Interviewer: The target is a peptidase inhibitor of family I36 from Pseudonocardiaceae: MLGLTIGALMLVAPMTAQADVPRVGIGVLGGCAPDEWYACGKLGNSSAIRVKYTLDWGNKEGAAGWVYPGQMRGGHGVDVDGFYVGSCGLYTDYGYLPANSGWHKIFDYTYIDVYGSWC

The starting binder is a nanobody: QVQLQESGGGLVQAGGSLRLSCAASGRTSGLYATGWFRQAPGKEREFVAAIDWRFGVTKYVDSVKGRFTISRDNSKNTVYLEMNSLKPEDTAVYYCGASDSRDGYADSESYYDYWGQGTQVTVSS

Here is the predicted structure of the unmutated complex.
């Protein structure tokens, strides 16, 4: 998606740099390096509710955090691996995800926006 | 600006069926959901059923599950409430509401921005 504009991402919320372990340019398991944005899994939240994410698909709850309305997570060495759909269904770039459908994976090079909730 | 018009109400014997319609007109391209609410004499307005416009996802109050079906016809901008196995307790004025918000609780009156005038349903024993 070379048409990505920095301005569009800035309108959602300030990108919050996190202390998560950055993936430096080794490339064997993916390319989410500190100087790379496109190679990382990313989650934006344009909805009115917070969304739980994980940085580690193999330890989802242990690496979990929240993206609040208007914020995003991922990029620059932070690789978001998935997000959780709990008691409210979510409108997302994957389409509508039903309530209680659990964890959904975000792959490298992918930006998923959650743009609404239907409870 | 969106206008909603309910139709299909009437008098029916217990055990009977009715189909209500909620026709939307005006700037309908921004709508996300339509819901049905009802108000019996002396009672608060209560949620009955809702459907979203984009994916057809439905929600029902427990007392009507298995008896009522909400559906939509995209080409007519119309939402239907098929009411079967009607009971005297279903007697009420039925209102449809529509929302232009992509976030909200489908069973909350405050989620809906536009309302029709209502249609009377009377179920006689």
């Amino acid at each position: 998606m070379l048409g990505l504009t920095i301005g569009a991402l800035m309108l959602v919320a300030p990108m919050t740099a996190q202390a998560d372990v950055p993936r430096v340019g080794i490339g064997v398991l993916g390319g989410c390096a500190p100087d790379e944005w496109y190679a990382c899994g990313k989650l934006g939240n344009s909805s009115a509710i917070r969304v739980k994410y994980t940085l580690d698909w193999g330890n989802k709850e242990g690496a979990a955090g929240w993206v609040y309305p208007g914020q995003m997570r991922g990029g620059h060495g932070v690789d978001v691996d998935g997000f959780y759909v709990g008691s409210c269904g979510l409108y997302t770039d994957y389409g509508y995800l039903p309530a209680n459908s659990g964890w959904h994976k975000i792959f490298d090079y992918t930006y998923i926006d959650v743009y609404g909730s239907w409870c | 600006q969106v206008q909603l018009q309910e139709s299909g109400g009437g008098l029916v014997q217990a055990g009977g069926s009715l189909r209500l319609s909620c026709a939307a007109s005006g700037r309908t391209s921004g709508l996300y959901a339509t819901g049905w609410f009802r108000q019996a004499p002396g009672k608060e307005r209560e949620f009955v059923a809702a459907i979203d416009w984009r994916f057809g996802v439905t929600k029902y109050v427990d007392s009507v599950k298995g008896r009522f079906t909400i559906s939509r016809d995209n080409s007519k901008n119309t939402v239907y409430l098929e009411m079967n196995s009607l009971k005297p307790e279903d007697t009420a004025v039925y209102y449809c509401g529509a929302s232009d918000s992509r976030d909200g609780y489908a069973d909350s009156e405050s989620y809906y921005d536009y309302w029709g005038q209502g249609t009377q349903v009377t179920v006689s024993s």

With each chain numbered sequentially, not by an antibody scheme, how does the binder sit?

Designer: All structures and binding effects here are predictions, as none of these binders has been made or tested. The nanobody surrounds the target's Trp118 with Ala33, Ala50, Asp52, Val57, Ala106 and Tyr111. Its CDR2 loop also covers target Tyr91 and Tyr96, while CDR3 runs beside the target's terminal strand, forming backbone hydrogen bonds with Ser117 and Cys119.

Interviewer: What happens with Ala33 to Ile plus Val57 to Ile?

Designer: Both original residues touch target Trp118, and Val57 also meets target Tyr96. The mutant ranks far worse, so the starting design remains the reference. No reliable binding arrangement emerges. The larger side chains may crowd the tryptophan, but neither change can be singled out.

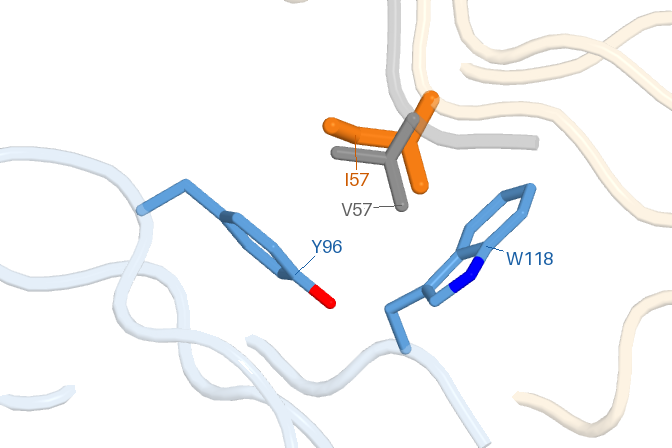
Val57 to Ile is shown with the old side chain gray, the new one orange, and target Tyr96 and Trp118 blue. Throughout, dashed lines are the polar contacts of just the one model drawn; the text follows the consensus of the predictions, so the two can differ.

Interviewer: How about Ala106 to Pro, in CDR3?

Designer: Ala106 rests against target Trp118. This mutant comes out ahead in the prediction and becomes the reference. Proline keeps that contact and adds target Cys119, although binder Tyr111 loses Trp118 and binder Asp103 loses target Gly116. The ring may help by adding nonpolar surface and stiffening the loop.

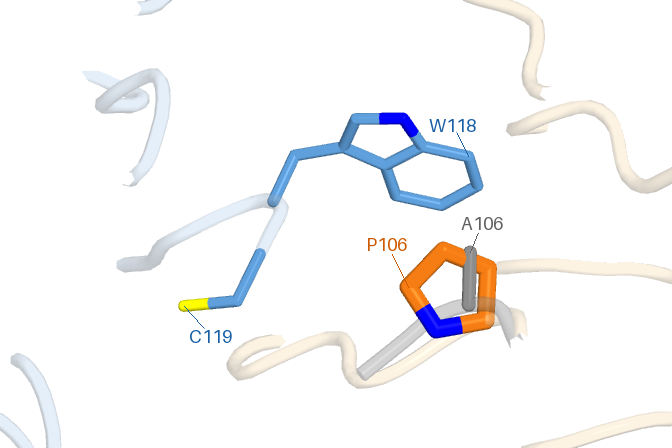
Ala106 to Pro appears beside target Trp118 and Cys119.

Interviewer: And Gly104 to Met with Tyr105 to Val?

Designer: Gly104 makes backbone hydrogen bonds with target Ser117 and Cys119, and Tyr105 lies against that cysteine. The pair ranks higher, and both changes join the reference. Met104 preserves the bonds and reaches target Trp118, while Val105 only grazes Cys119. Binder Asp103 regains target Gly116, but binder Ala33 leaves Trp118, and binder Lys59 and Arg102 lose hydrogen bonds to target Cys119 and Ser46, respectively. Methionine against the aromatic ring is a plausible benefit, though the two changes are not separated.

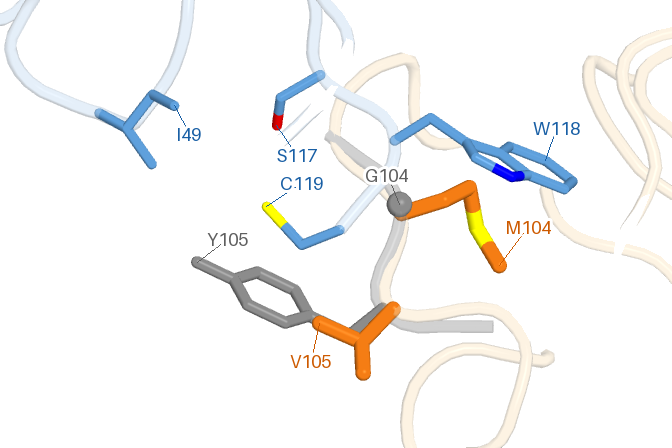
Gly104 to Met and Tyr105 to Val are drawn with target Ile49, Ser117, Trp118 and Cys119.

Interviewer: What about Arg102 to Gly with Asp103 to Ser?

Designer: Arg102 lies on target Tyr115 and bonds to the backbone there and at Ser117. Asp103 fits against target Ser47, Ala48 and Gly116, hydrogen bonding to Ala48 and Ser117. The mutant is predicted to bind far worse than the reference. Gly102 retains only the backbone bond to Ser117, and Ser103 holds only Ala48. Shortening both side chains probably strips away too much of the loop's grip.

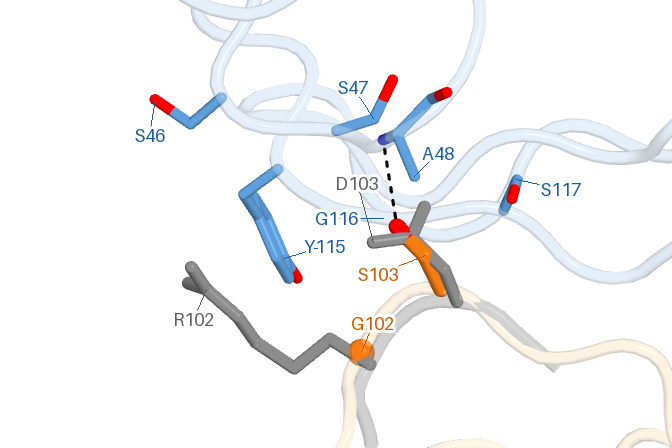
Arg102 to Gly and Asp103 to Ser are shown with target Ser46 through Ala48 and Tyr115 through Ser117.

Interviewer: In CDR2, what does Asp52 to Trp do?

Designer: Asp52 hydrogen bonds to target Tyr91 and nestles against both it and Trp118. Tryptophan here ranks far lower, and the binder cannot be placed with confidence. A bulky ring probably cannot stand in for a small polar group between those aromatics.

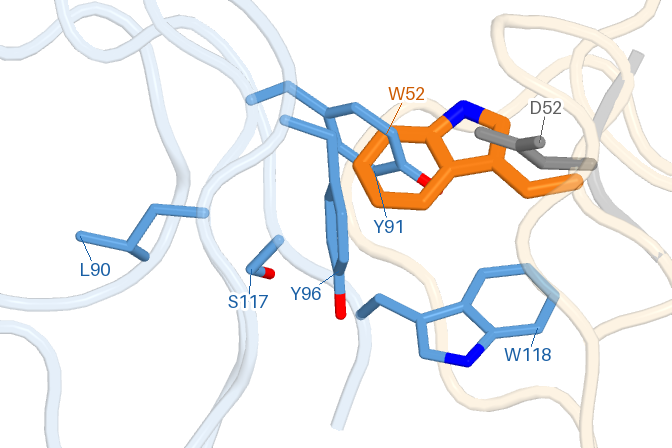
Asp52 to Trp is overlaid on the earlier design's pose, near target Tyr91, Tyr96 and Trp118.

Interviewer: In CDR1, what does Tyr32 to Trp do?

Designer: Tyr32 has no consistent contact with the target. The mutant is predicted to bind better and becomes the reference. Trp32 settles against target Tyr91 and Tyr115, suggesting that its larger ring system spans a gap that tyrosine leaves open.

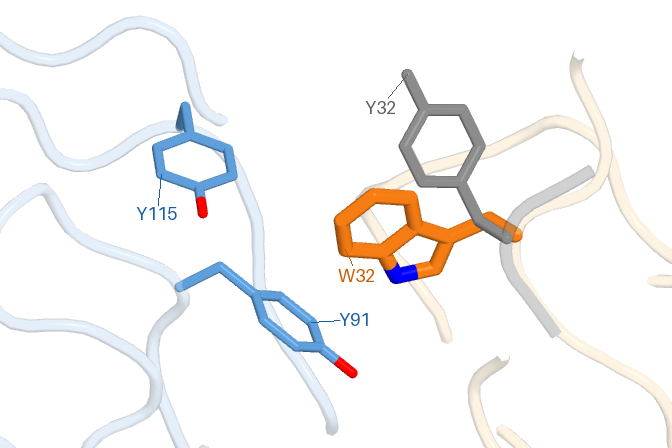
Tyr32 to Trp appears with target Tyr91 and Tyr115.

Interviewer: How does Asp52 to Gln fare?

Designer: The aspartate still touches target Tyr91 and Trp118, with its hydrogen bond to the tyrosine. Glutamine comes out far behind in the prediction. It touches both rings but loses the bond, perhaps because its extra length misplaces the polar end.

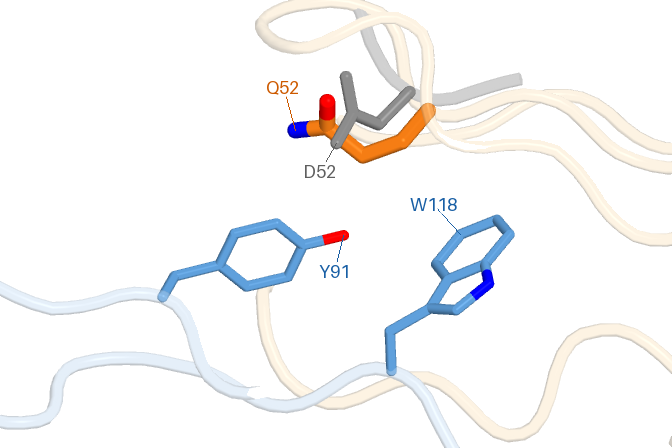
Asp52 to Gln is drawn beside target Tyr91 and Trp118.

Interviewer: And Asp103 to Pro?

Designer: Asp103 bridges the target's loop at Ser47 and Ala48 and its strand at Gly116 and Ser117. This mutant ranks far worse than the reference. Proline merely brushes Ser117, and the binder shifts: its Lys59 meets target Trp118, while its Arg102 loses the backbone bond to Ser117. With neither a backbone amide hydrogen nor a polar side chain, proline likely disrupts the pairing along the strand.

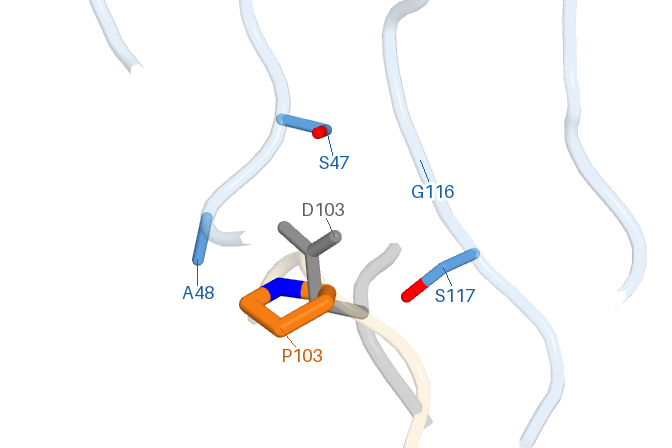
Asp103 to Pro is shown among target Ser47, Ala48, Gly116 and Ser117.

Interviewer: What comes of Phe55 to Lys?

Designer: Phe55, in CDR2, covers target Tyr91, Gly95 and Tyr96. With lysine, the design is predicted to bind far worse. Both tyrosines stay in contact but Gly95 does not, while binder Arg102 picks up a bond to the backbone of target Tyr115. A flexible, charged chain seems a poor substitute for a flat ring on this aromatic patch.

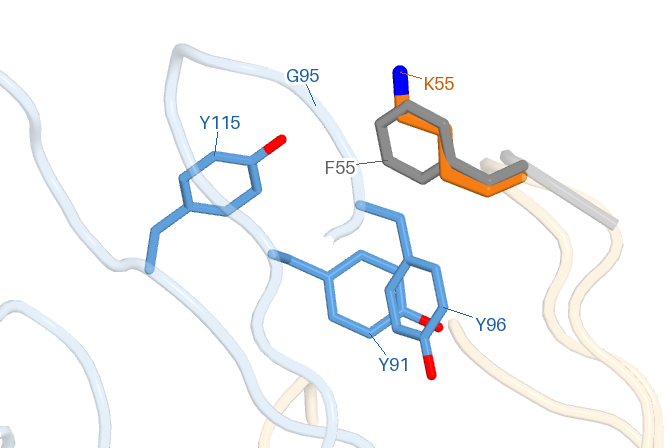
Phe55 to Lys appears with target Tyr91, Gly95, Tyr96 and Tyr115.

Interviewer: And Phe55 to Asn?

Designer: This replaces the same ring over target Tyr91, Gly95 and Tyr96, and it ranks lower than the reference. Again Gly95 is lost, and binder Arg102 gains the bond to target Tyr115. Both replacements suggest that the ring's broad coverage matters, and asparagine may cost less because it is uncharged.

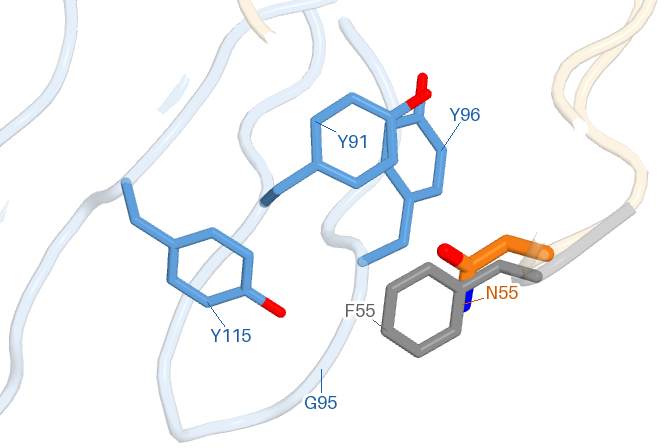
Phe55 to Asn is drawn with target Tyr91, Gly95, Tyr96 and Tyr115.

Interviewer: What happens with Asp103 to Asn?

Designer: Asp103 touches target Ser47, Ala48 and Gly116 and bonds to Ala48 and Ser117. The mutant ranks about level, so the reference stays. Asparagine keeps the contacts with Ser47 and Ala48, including the hydrogen bond, but gives up those with Gly116 and Ser117. Fitting the target's loop therefore appears to matter more than the charge or this residue's bonds to Ser117.

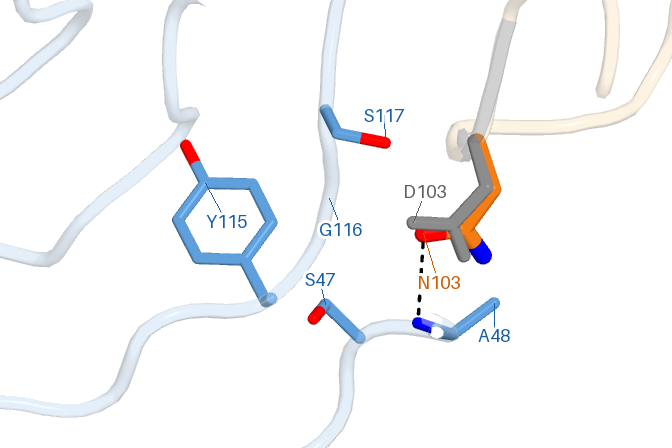
Asp103 to Asn is shown with target Ser47, Ala48 and Tyr115 through Ser117.

Interviewer: How about Asp52 to Ser together with Val57 to Ile?

Designer: Asp52 bonds to target Tyr91, Val57 leans on target Tyr96, and both touch target Trp118. The pair comes out far behind in the prediction, with no dependable placement. Serine may be too short for the bond, or isoleucine too bulky. Both mutants containing Ile57 rank far lower, but each carries another change, so its own effect is unknown.

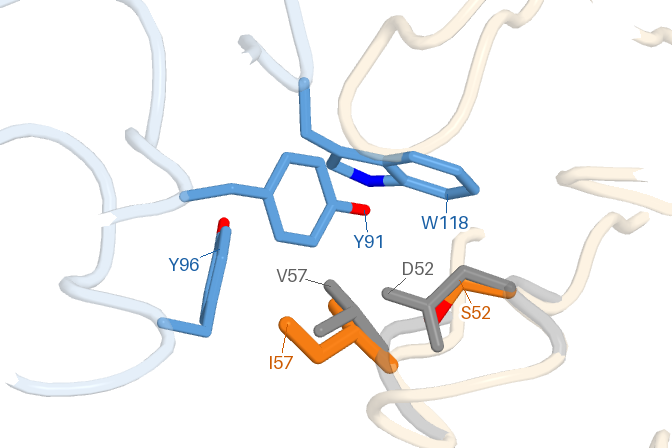
Asp52 to Ser and Val57 to Ile are overlaid on the earlier design's pose, beside target Tyr91, Tyr96 and Trp118.

Interviewer: And Asp52 to Met?

Designer: The starting point is again the aspartate against target Trp118 and bonded to target Tyr91. Methionine ranks far worse. It touches both rings without the hydrogen bond, and binder Pro106 regains a contact with target Cys119 that had lapsed in the reference. As with glutamine, filling the space seems insufficient without that polar link.

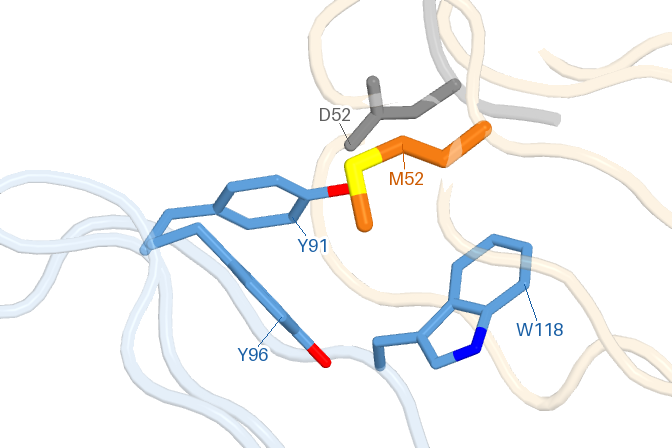
Asp52 to Met appears near target Tyr91, Tyr96 and Trp118.

Interviewer: What does Ala50 to Ser do?

Designer: Ala50, in CDR2, sits against target Trp118. Predicted binding is essentially unchanged, and the reference keeps alanine. Serine makes only glancing contact with the tryptophan, while binder Pro106 picks up target Cys119. A small polar residue seems tolerated here.

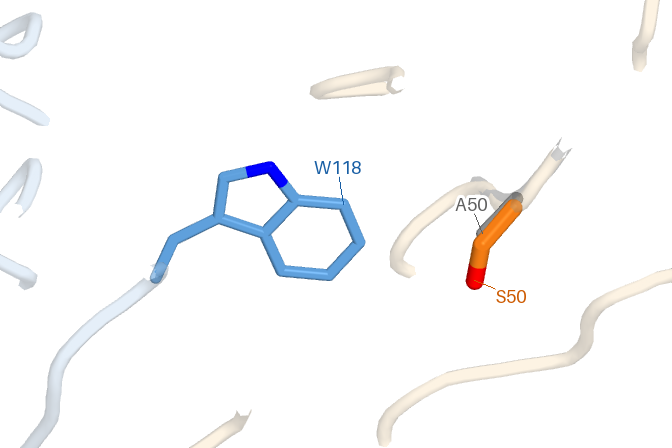
Ala50 to Ser is drawn beside target Trp118.

Interviewer: What about Ile51 to Leu with Lys59 to Phe?

Designer: Both CDR2 residues only skim target Trp118, and Lys59 also brushes target Cys119. The mutant ranks far lower than the reference. It yields no trustworthy arrangement, and such faint original contacts do not explain the drop.

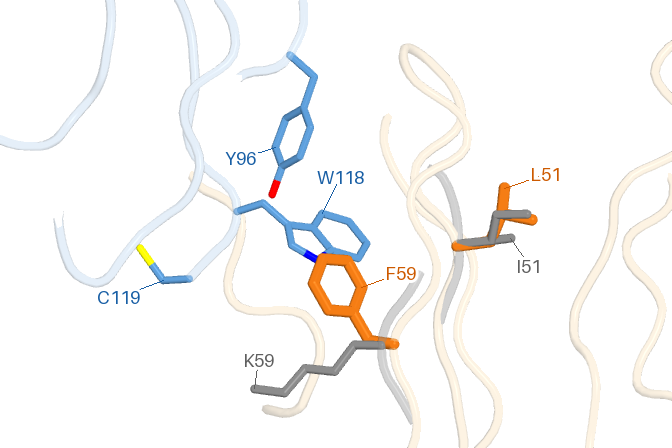
Ile51 to Leu and Lys59 to Phe are overlaid on the earlier design's pose, with target Tyr96, Trp118 and Cys119.

Interviewer: And Ile51 to Leu alone?

Designer: Ile51 hardly reaches target Trp118. This mutant ranks about the same as the reference and is not carried forward. Leucine's contact is just as faint. That points to Lys59 to Phe, alone or in combination with leucine, as the likely cause of the pair's drop.

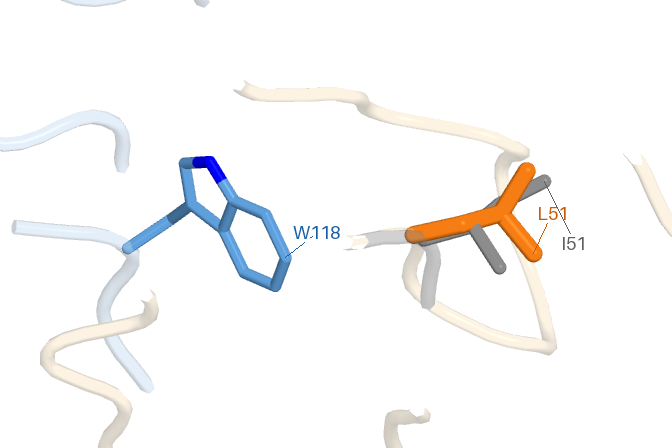
Ile51 to Leu is shown near target Trp118.

Interviewer: Which design ranks highest overall?

Designer: The one carrying Tyr32 to Trp, Gly104 to Met, Tyr105 to Val and Ala106 to Pro. It is predicted to bind far better than the start, with a confidently modelled interface.

Its sequence is: QVQLQESGGGLVQAGGSLRLSCAASGRTSGLWATGWFRQAPGKEREFVAAIDWRFGVTKYVDSVKGRFTISRDNSKNTVYLEMNSLKPEDTAVYYCGASDSRDMVPDSESYYDYWGQGTQVTVSS

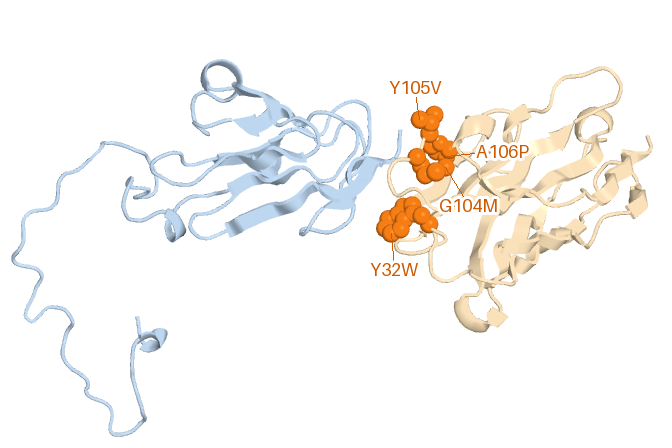
The whole final complex shows the target in pale blue and the binder in pale orange, with side chains that differ from the start as orange spheres.

Interviewer: So what does this target want from a binder?

Designer: The predictions favor covering its aromatic residues while pairing with its terminal strand. Around target Trp118, that means a small residue at binder position 50 and nonpolar surface from Val57, Met104 and Pro106. The target's tyrosines suit aromatic partners, with binder Trp32 against Tyr91 and Tyr115, and binder Phe55 across Tyr91, Gly95 and Tyr96.

Among the polar contacts, they favor aspartate at binder position 52, the only residue tried there that shows the hydrogen bond to target Tyr91. Binder Arg102 and Met104 supply backbone bonds to target Ser117 and Cys119, with the arginine also lying on target Tyr115. Between them, either aspartate or asparagine at 103 fits the target's Ser47 and Ala48.

On the binder, the predictions argue against replacing Asp52, putting lysine or asparagine at 55, placing proline at 103, or shortening 102 and 103 together. Added bulk at 33, 57 or 59 also looks risky, though that evidence comes only from paired changes.